The target is spore coat protein CotB: MIDNQKYVILSLELHLFFSRIMKEHALFLEAGFTNKNYNLAMEADHYKKQFEDLLSYTVSASNGIIRPDILYSEELVTTLTSVAEQKTEEFTGIEINKNITTRELNLQSGVNPQVGQDLVNYVAQLNSDAIRLLDGLINFKERVLDGVLSCTIFTSNYPLLLEHIIHEANLYRSYVVDLENKIDIESKNAKEIELFWDHIMMEHALFMRGLLDPSEGELINTSNDFAIKFNELIEKTNEMTDSNIKNITEETLNETVEFKDFKEAGASGIEQCKIKSIILPLLADHVLREANHYIRILESYKNM

The starting design was a 69-residue minibinder: DLTPEEKEEIAERFAERYLRYVERFGGDDDDDDSEYPYGMTPEEFKEIQKDYMKYYGIDPDLLDEEIDR

The two are predicted to dock like this:
């Protein structure tokens, strides 16, 4: 059972990463609907705003609390994120609360922070709100996916992307529930976590391969090579044993760093209009931050 | 809005990004543009990083200073 200090730290760090992911999922859903489905776009916009609020409340409580590794990883924001938000708002006409990103860039980490009962209660309220919001967002994502698979809804988002973001929302919800039960979410089984995030990385490569303009043949091929490599890592990880776990984790870390570098150059190129694609600038930054998140997790496993 | 210390920290991150690009994609002994991801030479990539620094209100010449460290 984790103590109050760890409960607060892990909860705030979880929300800083995942509530931003959720608000961006809602934005991507909103941007993908046609004019016929304006009611679905408005529902997505509602969830985008609610997760913006959750993120904003989380940021307000986080200064001096979260660990240095979280900020250093750039999983919360990168130096590319502000431009990505500006460009995506301009392209889509979907409002983004950019002040949240400015406030996150100013966050300071802490070491052994003092955690009073008022902060514990505040975090418990954030966790309760997150579960309620996630239940709604997961239901919404599932309704959209069901409509796409039954051919009653068109969206420009791949069906695989819809499944992808449902899986991430379910993971986030499961971690909040675990924290409310005082479970150490950092003690999860490494094999299961690597399988989950290797699938996420493989799917990012598949999305990039499909969203690059057909004339970007070399970039499409590179994206495909990453998808193949992460599929191979998934197969190796399925066969993971105590005797090979360190080698598999190290190989996965090296590959994820290479993929992160590819995503980072890609995000810069997309944001500056050097790459032909239908990849929203914020989607490019989004998948970069998820790679940064996974790298931090893999580094923690390497040091175990 | 950003303090001088915050501006320097951001400039360091852009310099690191440039140096990793050159290390991973540019090579140290070739100028063959066909090997650069996304068709961006190291110089073009550096100019992109400077444009981001301008967005933050940071002197882009600070990038060159950080790279030289």
């Amino acid at each position: 059972m984790i103590d109050n200090q760890k409960y607060v730290i892990l909860s705030l760090e979880l929300h800083l990463f995942f509530s931003r992911i959720m608000k961006e999922h809602a934005l991507f859903l909103e941007a993908g609907f046609t004019n016929k489905n304006y009611n679905l776009a408005m529902e997505a916009d509602h969830y985008k705003k609610q997760f913006e609020d959750l993120l904003s409340y989380t940021v307000s409580a986080s200064n001096g609390i979260i660990r240095p590794d979280i900020l250093y990883s750039e999983e919360l924001v990168t130096t590319l994120t502000s431009v990505a938000e500006q460009k995506t708002e301009e392209f889509t006409g979907i409002e983004i609360n950019k002040n949240i990103t400015t406030r996150e860039l100013n966050l300071q980490s802490g070491v052994n922070p003092q955690v009073g009962q008022d902060l514990v209660n505040y975090v418990a309220q954030l966790n309760s709100d997150a579960i309620r919001l996630l239940d709604g967002l997961i239901n919404f994502k599932e309704r959209v996916l069901d409509g796409v698979l039954s051919c009653t809804i068109f969206t420009s988002n791949y069906p695989l992307l819809l499944e992808h973001i449902i899986h991430e929302a379910n993971l986030y919800r499961s971690y909040v529930v675990d924290l409310e039960n005082k479970i150490d979410i950092e003690s999860k089984n490494a094999k299961e976590i690597e399988l989950f995030w290797d699938h996420i990385m493989m799917e990012h490569a598949l999305f990039m391969r499909g969203l690059l303009d057909p004339s970007e043949g070399e970039l499409i091929n590179t994206s495909n090579d990453f998808a193949i490599k992460f599929n191979e890592l998934i197969e190796k990880t399925n066969e993971m044993t105590d005797s090979n776990i360190k080698n598999i984790t190290e190989e996965t870390l090296n590959e994820t760093v290479e993929f992160k570098d590819f995503k980072e150059a890609g995000a810069s190129g997309i944001e500056q209009c050097k790459i032909k694609s239908i990849i929203l600038p914020l989607l490019a930054d989004h998948v970069l931050r998820e790679a940064n998140h996974y790298i931090r997790i893999l580094e923690s496993y390497k040091n175990m | 809005d950003l303090t001088p210390e915050e501006k320097e920290e951001i400039a360091e991150r852009f310099a690191e990004r440039y140096l990793r690009y050159v290390e991973r994609f540019g090579g140290d002994d070739d100028d063959d543009d066909s090997e650069y991801p996304y068709g961006m030479t190291p110089e073009e990539f550096k100019e992109i990083q400077k444009d981001y620094m301008k967005y933050y209100g940071i002197d882009p010449d600070l990038l060159d200073e950080e790279i030289d460290r």

All structures and outcomes here were computed rather than measured, with each effect judged by comparing predicted interfaces.

## Candidate 1: positions 25 and 52

The binder mutations F25→Q/Y52→Q came out behind the starting design in the prediction. They replaced an aromatic ring on each helix with a polar amide. Neither design could be placed reliably on the target, so contacts could not explain the loss. The starting design remained the incumbent.

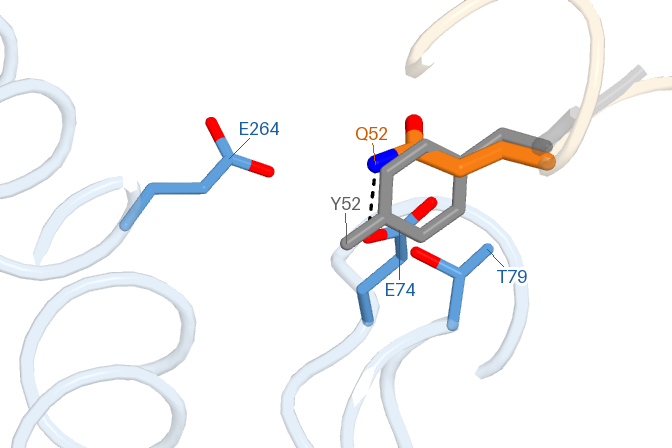
Y52→Q near target E74, T79 and E264, with the old binder laid onto the new pose, the old side chain gray, the new one orange and target residues blue. The close-ups each come from a single predicted structure, whose polar contacts are dashed; the text follows the consensus of the predictions, so the two can differ.

## Candidate 2: position 10

I10→D gave a predicted loss and was dropped. Aspartate is charged and generally suits helices poorly, so it may have unsettled helix 1, but the binding arrangement was uncertain both before and after.

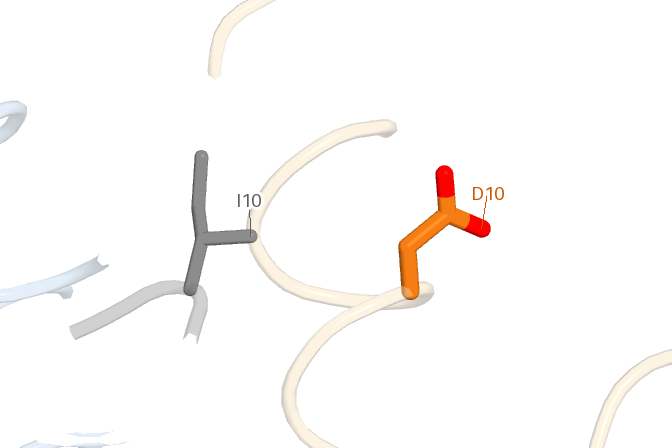
I10→D, with the old binder laid onto the new pose and no target residue close enough to draw.

## Candidate 3: position 38

Y38→F was predicted to boost binding and became the incumbent. The binder now had a well-defined position, with F38, in the loop between its helices, nestled against target L219, F262, A265, G266 and I275.

Phenylalanine is tyrosine without the hydroxyl. Burying a hydroxyl is costly unless a hydrogen-bond partner replaces the water it leaves behind, so the plain ring probably suited this largely nonpolar patch better.

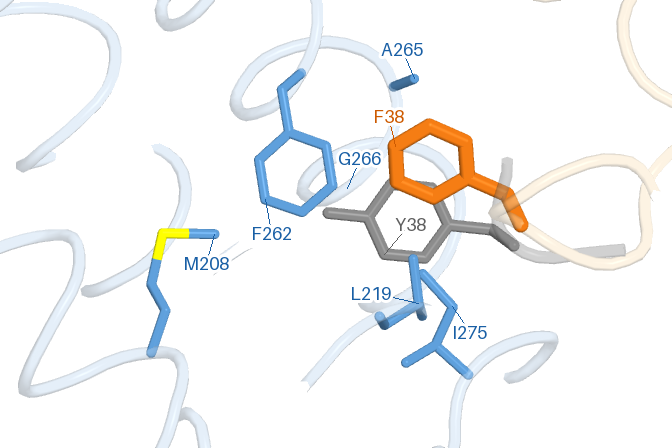
Y38→F among target M208, L219, F262, A265, G266 and I275.

## Candidate 4: positions 17 and 55

With R17→K/Y55→F, predicted affinity decreased sharply, and the incumbent stayed. Binder R17 had hydrogen-bonded to target T79, rested against L80 and formed a salt bridge with E264, while binder Y55 lay against target S82 and V83. The candidate had no dependable placement. Lysine keeps arginine's charge but has a different reach and hydrogen-bonding geometry, which may have mattered, although the pair did not isolate either mutation.

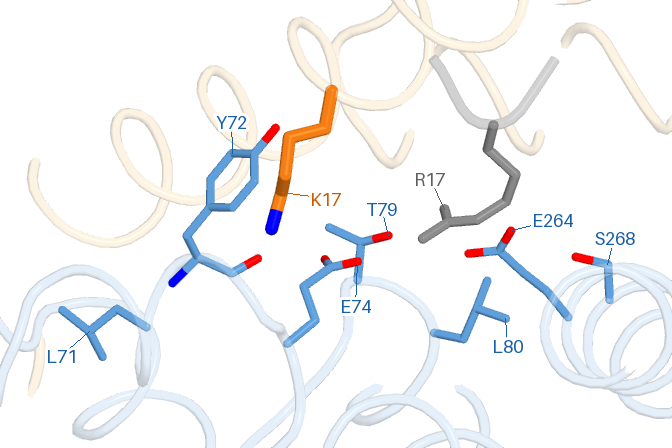
R17→K laid onto the earlier design's pose, near target E74, T79, L80, E264 and S268.

## Candidate 5: position 23

E23→K was predicted to be tolerated, with no clear gain, and was not kept. Neither side chain at this helix 1 position touched the target consistently, which probably explains why even a charge reversal mattered so little.

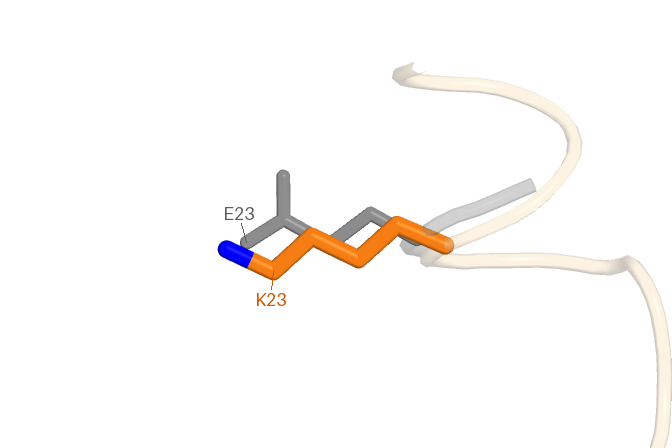
E23→K, with no target residue near enough to show.

## Candidate 6: positions 24 and 45

R24→H/F45→M was predicted to diminish binding and was discarded. Binder R24 had leaned on target E258 and formed a salt bridge with D261, whereas binder F45 only grazed target A265 and S268. After the mutations, the binding arrangement was uncertain. Histidine, shorter and mostly neutral, is plausibly a poor substitute beside acidic residues, though the methionine may also have contributed.

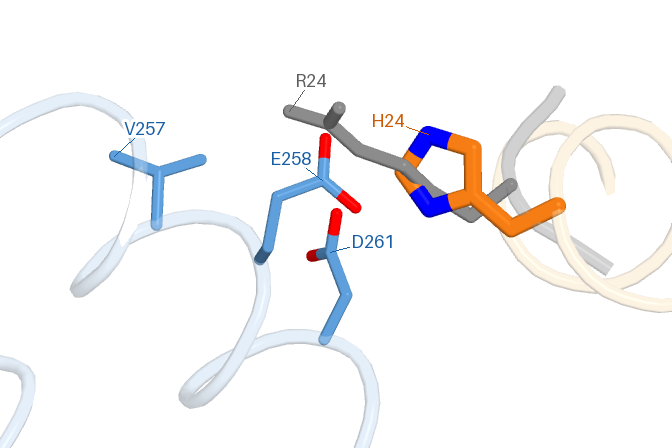
R24→H beside target V257, E258 and D261.

## Candidate 7: position 56

Y56→V brought a large predicted loss, leaving the incumbent in place. On helix 2, Y56 had donated a hydrogen bond to the backbone of target T79 and pressed against T79 and L105. Short, nonpolar valine can neither make that bond nor cover the same surface, a likely reason the binder no longer settled into a clear position.

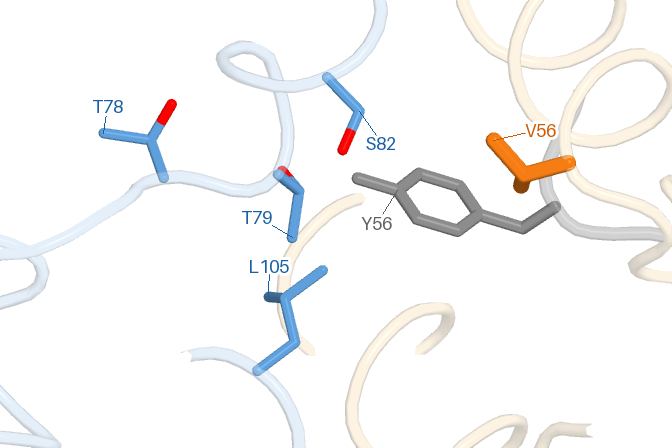
Y56→V laid onto the earlier design's pose, with target T78, T79, S82 and L105.

## Candidate 8: positions 52 and 56

Y52→H/Y56→H came out far behind in the prediction and was dropped. Alongside the contacts of Y56, binder Y52 had covered target L80 and V83 and hydrogen-bonded to E271. No reliable complex emerged with the histidines. Although histidine is aromatic and can form hydrogen bonds, it is shorter and more polar than tyrosine, so it may have fallen short at either site or both.

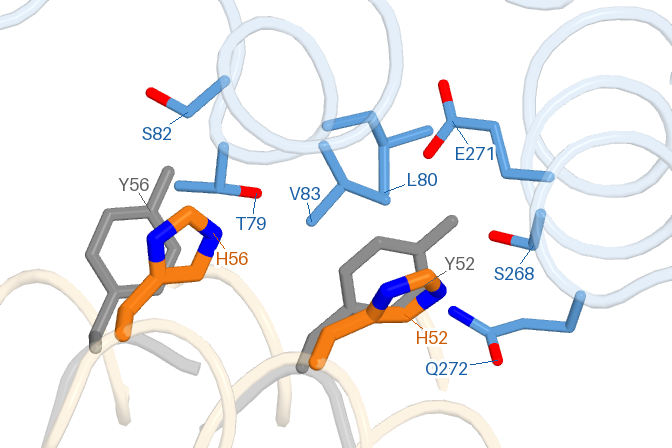
Y52→H/Y56→H laid onto the earlier design's pose, near target T79, L80, S82, V83 and E271.

## Candidate 9: positions 25 and 52

F25→L/Y52→F was predicted to be severely damaging and was not retained. Binder F25 had sat against target D261, F262 and A265, and the candidate could not be positioned with confidence. Leucine lacks the flat ring at position 25, while phenylalanine at 52 lacks the hydroxyl that reached target E271. Unlike the hydroxyl removed at position 38, this one had an identified partner, though either mutation could have caused the loss.

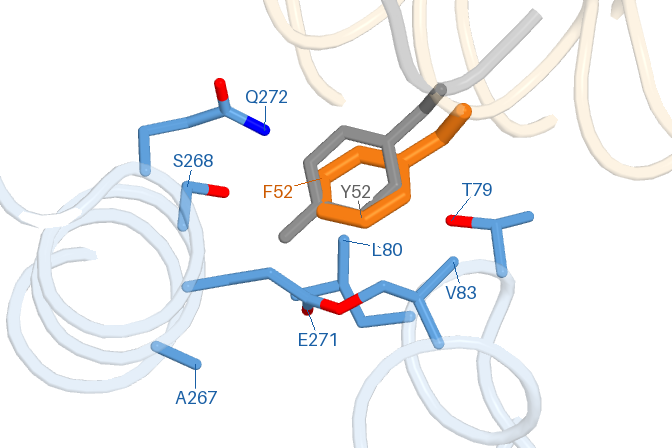
Y52→F with target L80, V83, S268, E271 and Q272.

## Candidate 10: position 6

E6→R produced a large predicted gain and became the incumbent. Near the start of helix 1, E6 had only brushed target L105 and N106. Arginine formed hydrogen bonds to the backbone of target L105 and L107.

Backbone carbonyls need hydrogen-bond donors, which glutamate lacks and arginine offers at the end of a long side chain. That apparently outweighed losses elsewhere: the salt bridge from binder R20 to target E264, and the contact of binder F38 with target I275.

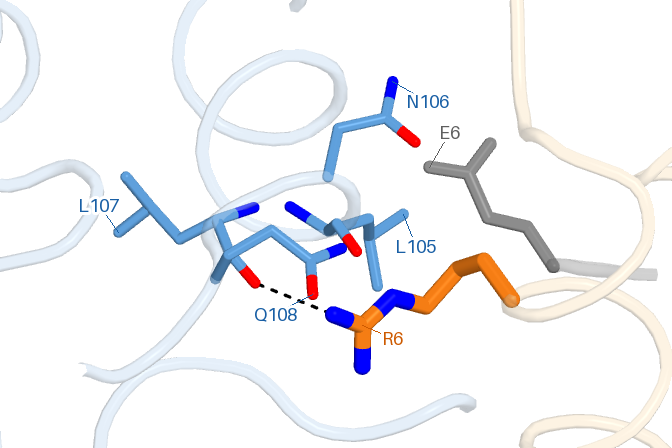
E6→R beside target L105, N106, L107 and Q108.

## Candidate 11: positions 48 and 52

Predicted affinity decreased steeply with I48→R/Y52→F, so neither mutation was kept. Binder I48 had rested on target Q272 and K274, and binder Y52 had still been bonded to target E271. The candidate's placement was unresolved. Arginine may have been repelled by target K274, but this was also another large loss involving Y52→F, which cast suspicion on the missing hydroxyl.

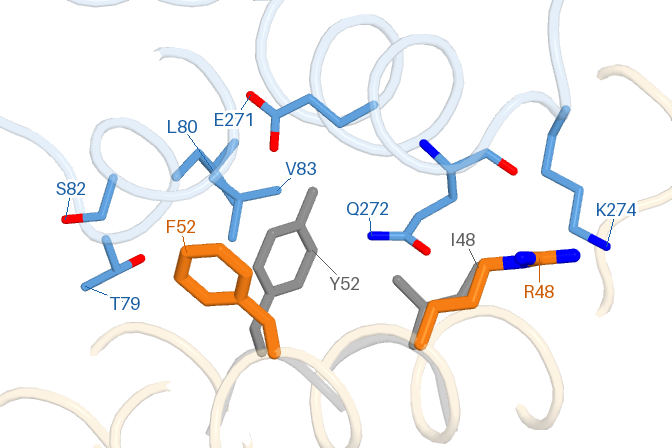
I48→R/Y52→F laid onto the earlier design's pose, near target L80, V83, E271, Q272 and K274.

## Candidate 12: positions 17 and 55

R17→Q/Y55→F came out ahead in the prediction, and both mutations were carried forward. Binder Q17 kept the hydrogen bond to target T79 and the contact with E264, while giving up the salt bridge and the contact with L80. Binder F55 covered target S82 and V83 as tyrosine had.

Elsewhere, binder T3 gained a backbone hydrogen bond to target N106, and binder F38 regained target I275. Binder I10 and R24 lost touch with target T79 and E258, respectively.

Candidate 4 had also contained Y55→F, so the contrast suggests that hydrogen-bond geometry mattered more than positive charge at position 17. The comparison is imperfect, because E6→R had arrived in between.

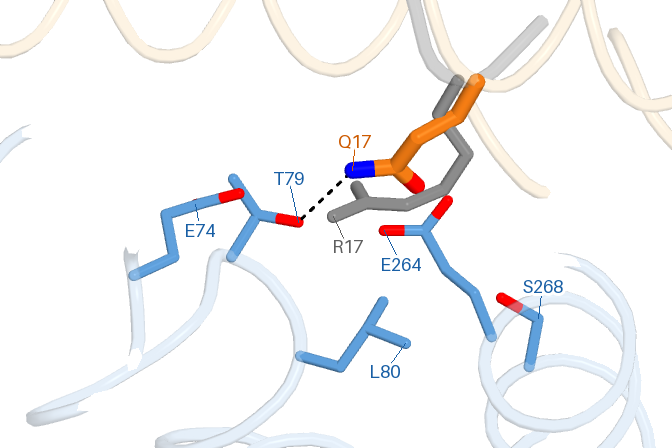
R17→Q among target E74, T79, L80, E264 and S268.

## Candidate 13: position 55

F55→H left predicted affinity essentially unchanged, and F55 stayed. Histidine preserved the packing against target S82 and V83 and added a hydrogen bond to S82. That bond may only have repaid the cost of taking polar groups out of water.

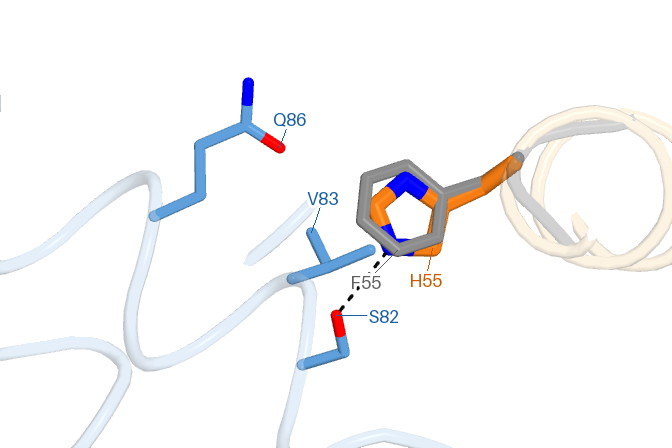
F55→H next to target S82, V83 and Q86.

## Candidate 14: positions 14 and 52

F14→Y/Y52→W was predicted to diminish binding greatly and was set aside. Binder Y14 kept the contact with target T79 and added a hydrogen bond to its backbone. Binder W52 still covered target L80 and V83 and touched S268 and E271, but lost the hydrogen bond to E271 and the contact with Q272.

Binder I48 also parted from target K274, although binder Q17 gained a hydrogen bond to target E264 and binder F45 settled against target S268. The bulkier ring and missing hydroxyl at position 52 offer an explanation consistent with earlier candidates, without clearing Y14.

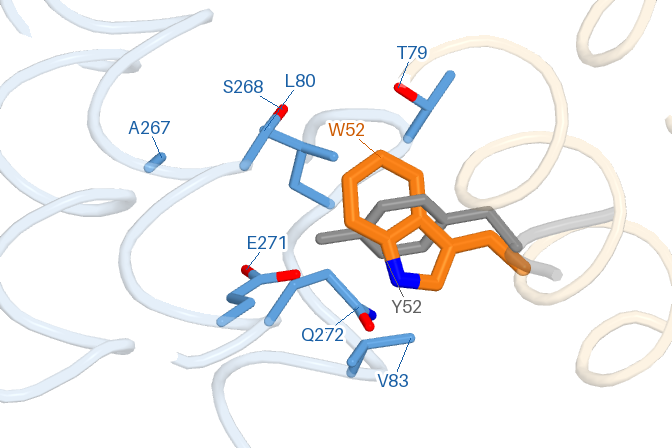
Y52→W with target L80, V83, S268, E271 and Q272.

## Candidate 15: positions 14 and 49

Predicted affinity increased with F14→L/Q49→M, making this the incumbent. Binder L14 lay against target T79 as phenylalanine had, and binder M49, like glutamine, only skimmed target S268, so the direct contacts did not explain the gain.

Nearby, binder Q17 switched its hydrogen bond from target T79 to S268, binder F45 closed onto S268, and binder R24 recovered target E258. The pair may have adjusted how the helices sat, but neither mutation can be credited alone.

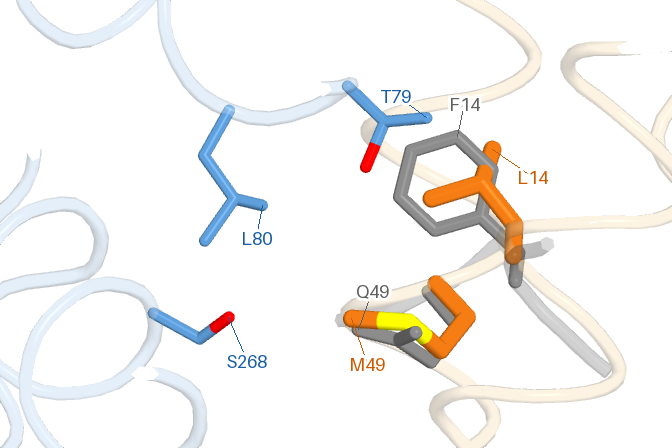
F14→L/Q49→M near target T79, L80 and S268.

## Candidate 16: position 13

R13→Q came out about level in the prediction and was not adopted. Binder R13 had formed a salt bridge with target E74 and a hydrogen bond to the backbone of Y72; glutamine retained only the packing against target T79. Binder Q17 regained its bond to T79, while binder R6 and R24 lost packing against target N106 and E258, respectively. The restored bond may have compensated, or the arginine's polar contacts may have been worth little.

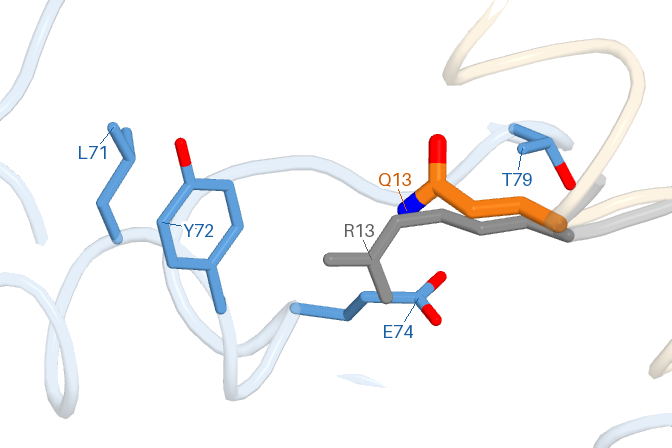
R13→Q beside target L71, Y72, E74 and T79.

## The final design

Candidate 15 was the best overall, far ahead of the starting design in the prediction and with a confidently modelled interface. It carried E6→R/F14→L/R17→Q/Y38→F/Q49→M/Y55→F.

Its sequence was: DLTPERKEEIAERLAEQYLRYVERFGGDDDDDDSEYPFGMTPEEFKEIMKDYMKFYGIDPDLLDEEIDR

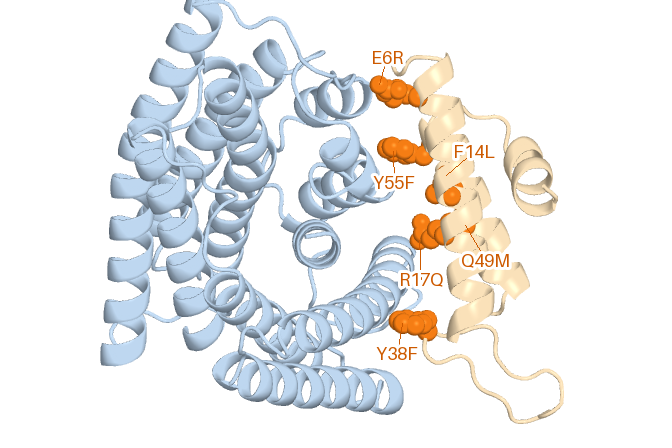
The whole final complex, with the target pale blue, the binder pale orange and side chains that differ from the start as orange spheres.

## What CotB wants from a binder

The predictions most directly favor phenylalanine at binder position 38, against the nonpolar patch around target L219 and F262, and arginine at 6, donating hydrogen bonds to the target backbone at L105 and L107. They also favor tyrosines at binder positions 52 and 56, combining ring packing with hydrogen bonds to target E271 and the T79 backbone, respectively. Every candidate that replaced Y52 fell behind, though each carried a second mutation.

More tentatively, they favor glutamine at binder position 17, leucine at 14 together with methionine at 49, and keeping R24, F25 and I48. There appears to be more freedom at 13 and 23, and at 55, where phenylalanine and histidine served about equally.

They argue against a hydroxyl at binder position 38, aspartate at 10 and valine at 56 and, from paired mutations only, against lysine at 17, arginine at 48 beside target K274, and giving up the tyrosine at 52 that reaches target E271.